The target was a B box-type domain-containing protein from Sulfolobaceae.

Target sequence (possibly a single domain of the protein): MRRPIFGLRNSLKCEICEEREARNTCSICGRSVCDLHFKEGICSICEMSMCELCKKNLSIGYCESCGSLICEECVAYSNGSRRICKKCAGLPPS

Starting minibinder sequence: PPFARMGERMINEFENDYAAFKFNIIDYHFEVFKMFKEAKVSKEDRLEVLELFKMIMMALKKGDRETVRKALERLREVLERIDN

Predicted starting complex, target first:
Amino acid sequence: MRRPIFGLRNSLKCEICEEREARNTCSICGRSVCDLHFKEGICSICEMSMCELCKKNLSIGYCESCGSLICEECVAYSNGSRRICKKCAGLPPS
Amino acid sequence: PPFARMGERMINEFENDYAAFKFNIIDYHFEVFKMFKEAKVSKEDRLEVLELFKMIMMALKKGDRETVRKALERLREVLERIDN
């Protein structure tokens, strides 16, 4: 490709609201989003699903003990339909 | 109608197997927004669906099953409207 299409940059709208200018790129899903739907490197869609223990990975579900959203890395026990997080299993935070 | 089927699937699982609904809610959340990429969905509907998923996830965290049900029924209505 000889050069990028020069018009694409000036038409970017937030993929969530389609109202505001998309000034950020989500580090998890790659969506282009505005400042209203972007917090600490991630978009609102991903933010509501972030692991509450590590805050670095998307959660896969809730801990049955404390109700926190947890990612695969923060699960201490799972039997395929239920999960207990490392905190509730008594593992120290690293 | 793909959006209406997704809404019915979520409600049926919520009513018949609450633990499975909680287990799968993240998958449902991302699947609905993936479907939005392939369809024309109004700004109002996108924002309402986002807020409804936020409400559902917060209520699941608190164990507030009645709030989950209310929000999920509203979500189904919005998804059904998107098909039409």

All structures and binding effects described here were computed rather than measured, and however reasonable they seem, they remain predictions.

## Trial 1: F23→I/I26→V

The substitutions F23→I/I26→V made two hydrophobic side chains on binder helix 2 smaller. The starting design, which served as the baseline, had no reliable placement on the target, so neither residue had assignable contacts. Predicted affinity was lower, and the pair was dropped. The variant could not be placed reliably either, leaving the decline without a structural explanation.

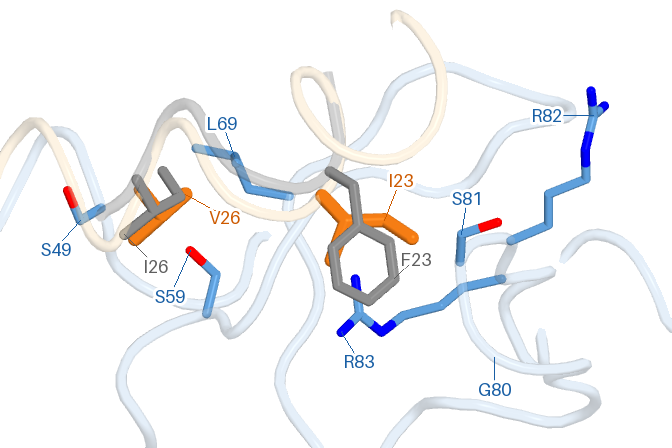
F23→I/I26→V, with old side chains in gray, new ones in orange and target residues, including S49, S59 and R83, in blue. Each close-up shows one of several predicted models, with close polar atoms joined by dashes; the text goes by what most predictions agree on, which may be fewer bonds.

## Trial 2: K34→D

K34→D reversed the charge of a helix 2 lysine whose partners on the target were undefined. Predicted binding was essentially unchanged, and the baseline stayed. The charge reversal alone did not produce a well-defined complex.

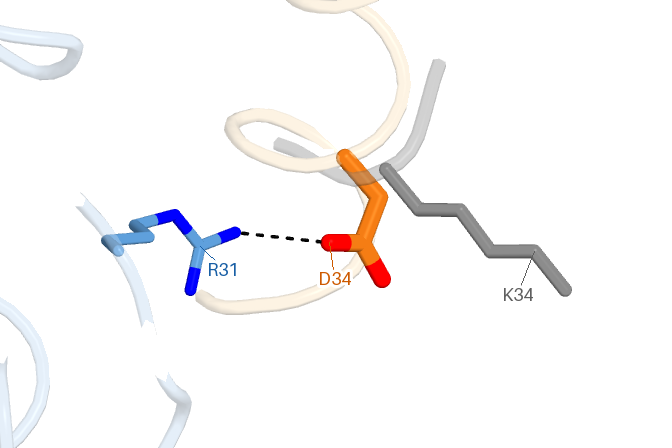
K34→D shown with target R31.

## Trial 3: M57→F

On binder helix 3, M57→F exchanged a flexible methionine, also without assignable contacts, for a rigid aromatic residue. Predicted affinity remained about the same, so methionine was retained. The binding mode was still uncertain.

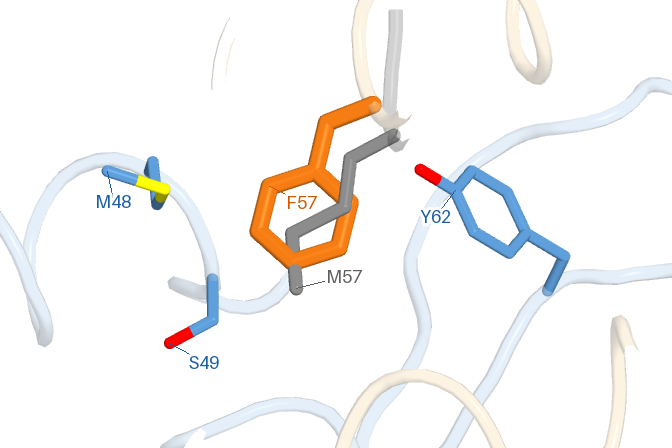
M57→F with target M48, S49 and Y62.

## Trial 4: L60→F

L60→F enlarged another hydrophobic residue of helix 3 with no established target partner. The substitution made little difference to predicted binding and was not kept. Without a dependable model of the complex, the result said little about what this position preferred.

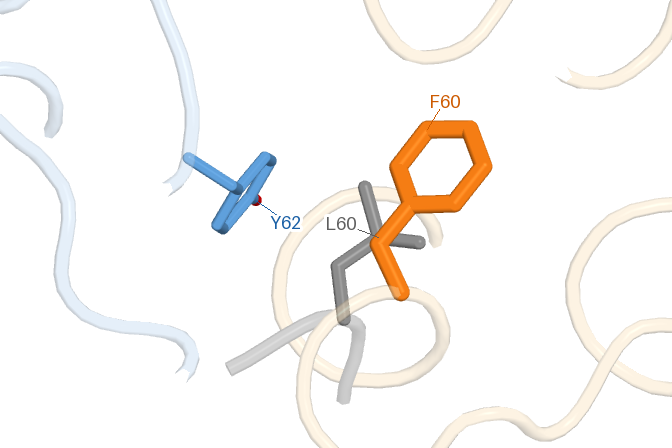
L60→F beside target Y62.

## Trial 5: H29→A/K34→D/K43→S

H29→A/K34→D/K43→S replaced a histidine and a lysine on helix 2 and a lysine on helix 3, none with defined contacts. Predicted affinity was far higher, and this variant became the baseline.

The binder now took up a definite position. Its D34 formed a salt bridge with target R31, while A29 only grazed target M48. Binder S43 hydrogen-bonded to the target's C17 backbone and to E19, against which it also packed. Since K34→D alone had been neutral, the gain presumably required at least one of the other substitutions, although their shares could not be separated.

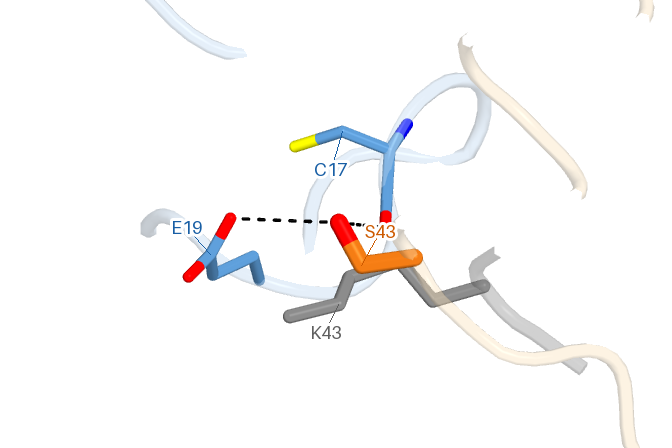
K43→S with target C17 and E19.

## Trial 6: S43→L

S43→L put leucine in place of the serine that hydrogen-bonded to target E19 and the backbone of C17. Predicted binding was sharply reduced, and serine was kept. Leucine lay against the same target residues but formed neither bond. The site therefore appeared to favor a small hydroxyl-bearing side chain, whose polar interactions hydrophobic contact could not replace.

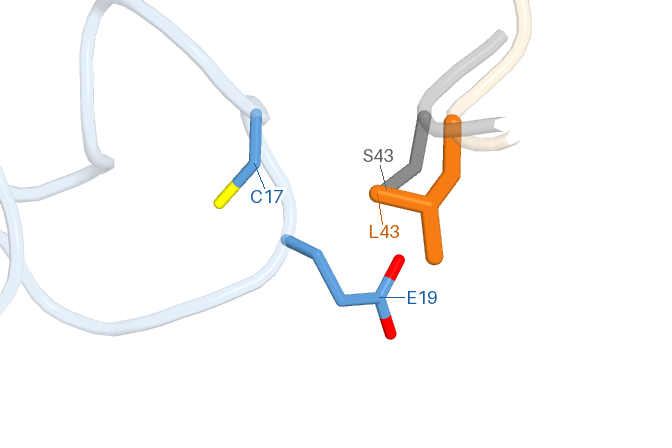
S43→L alongside target C17 and E19.

## Trial 7: F23→Q/L50→N/K61→E

F23→Q/L50→N/K61→E altered both contacting helices. In the baseline, F23 rested against target G80, S81 and R83, and L50 against target M48, while K61 paired with target E52 and touched G67. The combination was predicted to impair binding severely and was discarded.

The binder no longer had a reliable placement. Asparagine may have removed useful hydrophobic packing at M48, and glutamate may have been repelled by E52, but no single substitution could be held responsible.

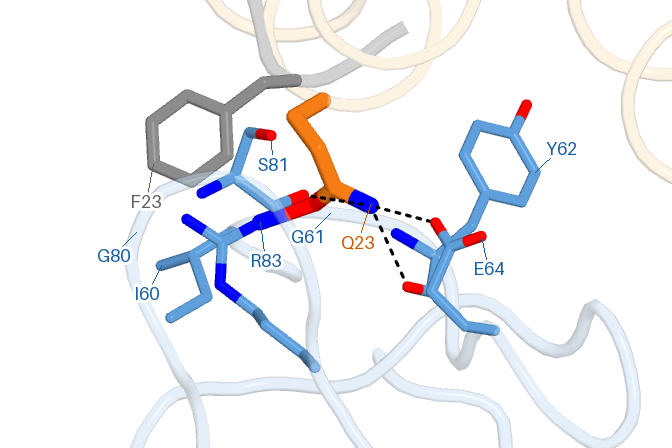
F23→Q with target residues including G80, S81 and R83.

## Trial 8: F23→Y/A29→L

F23→Y/A29→L added a hydroxyl to the ring lying on target G80, S81 and R83, and extended the alanine that scarcely reached target M48. Predicted binding was improved, and both substitutions entered the baseline.

Y23 preserved the ring's packing and added hydrogen bonding to R83, including a backbone interaction. L29 packed against target I45 and M48. Elsewhere, binder I25 and F30 gained contact with target Y62 and S49, respectively, while binder I26 and F53 lost their packing on S59 and M48. Better coverage of the hydrophobic patch and the new polar contacts were both plausible causes.

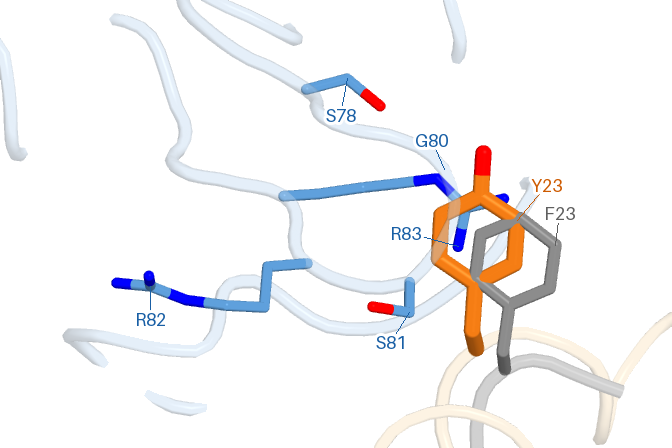
F23→Y with target S78, G80, S81, R82 and R83.

## Trial 9: R46→K

R46→K conserved a positive charge on helix 3, where arginine hydrogen-bonded to the backbone of target E15 and lay along I16, C17 and E18. Predicted affinity was much lower, so arginine stayed.

Lysine packed against E18 and formed a salt bridge with it, but lost the other contacts. Charge alone was apparently insufficient. Arginine's longer reach and flat guanidinium group probably allowed it to bond to the backbone while covering this target loop.

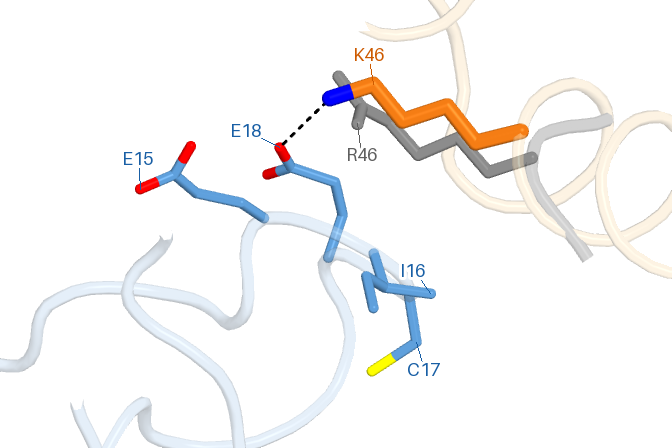
R46→K with target E15, I16, C17 and E18.

## Trial 10: A19→P/K22→R

A19→P/K22→R changed two residues on helix 2, where A19 made marginal contact with target S81 and K22 leaned on target Y62. Predicted binding showed no appreciable change, and neither substitution was carried forward.

P19 and R22 reproduced the contacts of their predecessors, although binder Y23 lost its packing on target G80. Either long basic side chain seemed able to lie against Y62, in contrast to the strict preference at position 46.

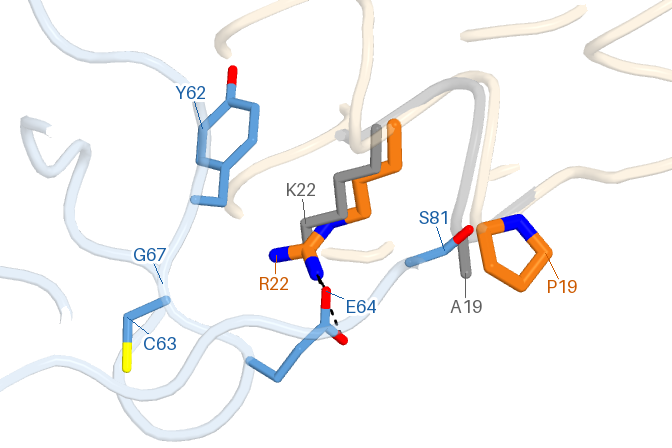
A19→P/K22→R with target residues including Y62 and S81.

## Trial 11: Y23→N

Y23→N introduced a small amide in place of the tyrosine that packed against target G80, S81 and R83 and hydrogen-bonded to R83. The substitution was predicted to improve binding and was adopted into the baseline.

N23 kept only hydrogen bonding to R83. Binder I26 regained target S59, and binder K61 gained packing on Y62 and G67, whereas the contacts of I25 with Y62 and F30 with S49 disappeared. The ring was thus dispensable in the model. A compact polar residue may have satisfied R83 while letting the helices settle more favorably. The earlier glutamine was no fair comparison, because it had come with other substitutions.

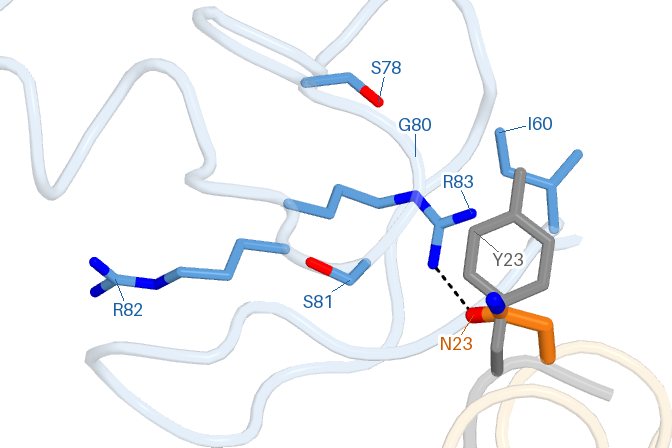
Y23→N with target residues including G80, S81 and R83.

## Trial 12: R46→K/F53→P

R46→K/F53→P replaced the arginine that engaged target residues E15 to E18 and a phenylalanine that only brushed target M48. Predicted binding was greatly reduced, and the baseline stood.

No trustworthy arrangement of the complex emerged. R46→K had already been damaging alone, and proline, which lacks a backbone amide hydrogen, may also have disrupted helix 3.

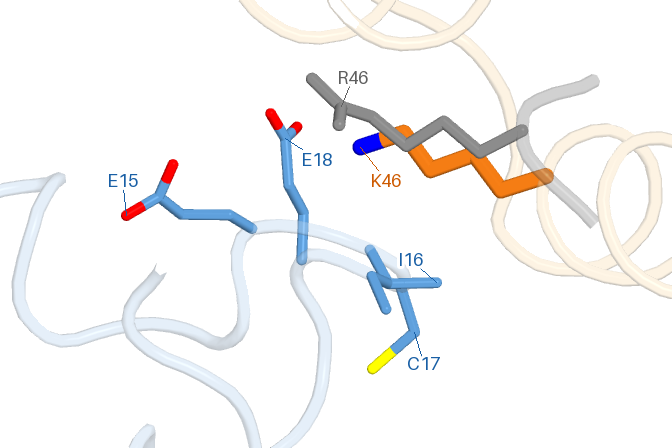
R46→K beside the target segment from E15 to E18.

## Trial 13: L60→Y/K61→I

L60→Y/K61→I changed neighboring helix 3 residues that both touched target Y62. K61 also contacted target G67 and formed a salt bridge with E52. The variant had lower predicted affinity and was set aside.

Y60 still packed against Y62, but I61 retained only a glancing contact with G67, and binder K22 lost its hold on Y62. Poorer packing around this target tyrosine was a possible cause, though the trial did not distinguish it from loss of the salt bridge.

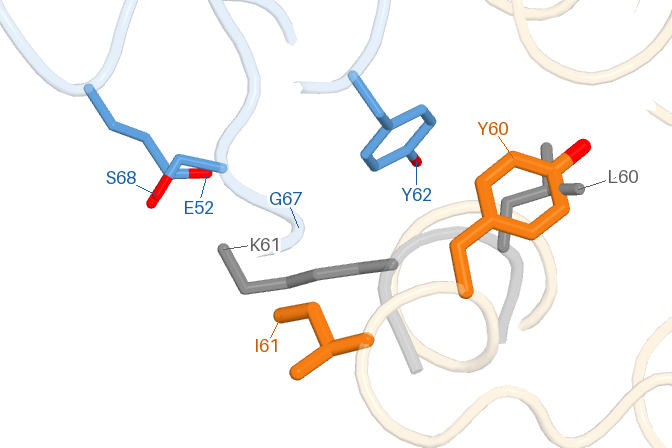
L60→Y/K61→I with target E52, Y62, G67 and S68.

## Trial 14: K61→A

K61→A cut back to a methyl group the lysine that contacted target E52, Y62 and G67. Predicted binding was effectively unchanged, and the baseline kept its lysine.

Alanine maintained packing on Y62 without the other contacts. The salt bridge therefore seemed to contribute little, as is common for ion pairs exposed to water. This suggested that the decline in trial 13 arose from the bulk of Y60, the branched shape of I61, or both.

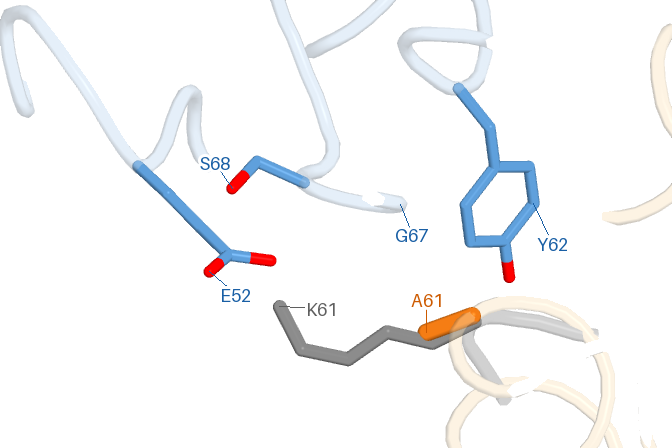
K61→A near target E52, Y62, G67 and S68.

## Trial 15: F53→V/K61→W

F53→V/K61→W shrank the phenylalanine at the fringe of target M48 and placed a large ring where lysine met target E52, Y62 and G67. Together they were predicted to impair binding, and neither was retained.

V53 packed against M48, while W61 contacted only G67. Because alanine had been tolerated at position 61, lost contact with Y62 was a likelier cause than lost charge. Valine's weak helix propensity could also have contributed.

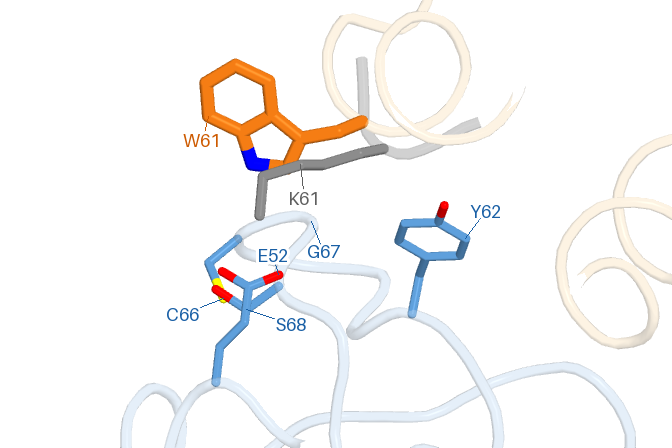
K61→W with target residues including E52, Y62 and G67.

## Trial 16: I26→P/Y28→F/F36→M

I26→P/Y28→F/F36→M lay entirely within helix 2. I26 packed against target S49 and S59, whereas Y28 and F36 had no persistent target contact. Predicted affinity was lower, leaving the baseline in place.

P26 hardly reached the serines, and F28 and M36 likewise made no lasting contact. Binder F30 gained a backbone hydrogen bond with target R31 and packing on S49. Binder K37 left the like-charged R31 and touched target E15, while binder K61 lost Y62. Proline probably weakened local packing and distorted the helix, although effects of the other substitutions on the fold could not be excluded.

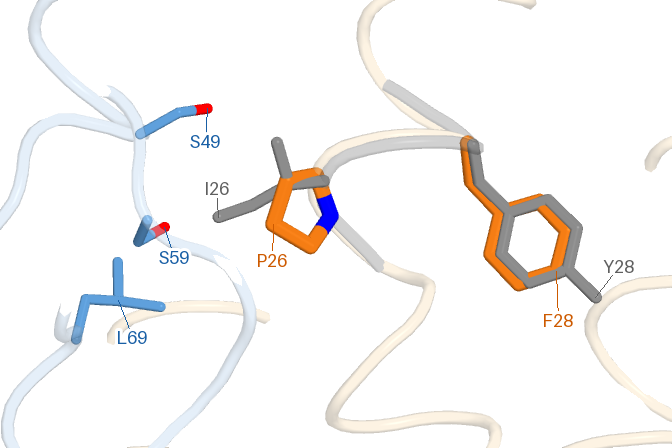
I26→P/Y28→F with target S49, S59 and L69.

## The best design and the target's preferences

The best design was that of trial 11. It differed from the start by F23→N/H29→L/K34→D/K43→S and had far higher predicted affinity, with a confidently modelled interface.

Final sequence: PPFARMGERMINEFENDYAAFKNNIIDYLFEVFDMFKEAKVSSEDRLEVLELFKMIMMALKKGDRETVRKALERLREVLERIDN

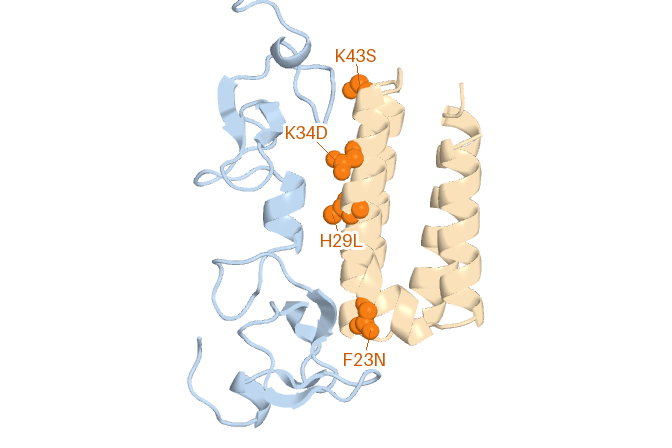
The whole final complex, with the target in pale blue, the binder in pale orange and side chains that differ from the start as orange spheres.

The predictions favored a binder that combined hydrophobic packing with precise polar contacts across helices 2 and 3. Binder L29, F30 and F33 gathered around target I45, while L29, L50, K54 and M57 covered target M48. Binder K22, L60 and K61 flanked target Y62, and I26 lay against target S49 and S59. These positions appeared to suit nonpolar side chains or the aliphatic stem of lysine, although most were never varied alone.

The clearest preferences were for serine at binder position 43 and arginine at 46, both bonding to the target loop from E15 to E19, and for asparagine over tyrosine at 23, facing target R83. Aspartate at 34 complemented target R31 but had not sufficed alone, and the charge at 61 was dispensable. The predictions argued against leucine at 43 and lysine at 46. With less certainty, because the substitutions came in groups, they also disfavored proline at 26 or 53, a polar residue at 50, and bulky replacements at 60 and 61.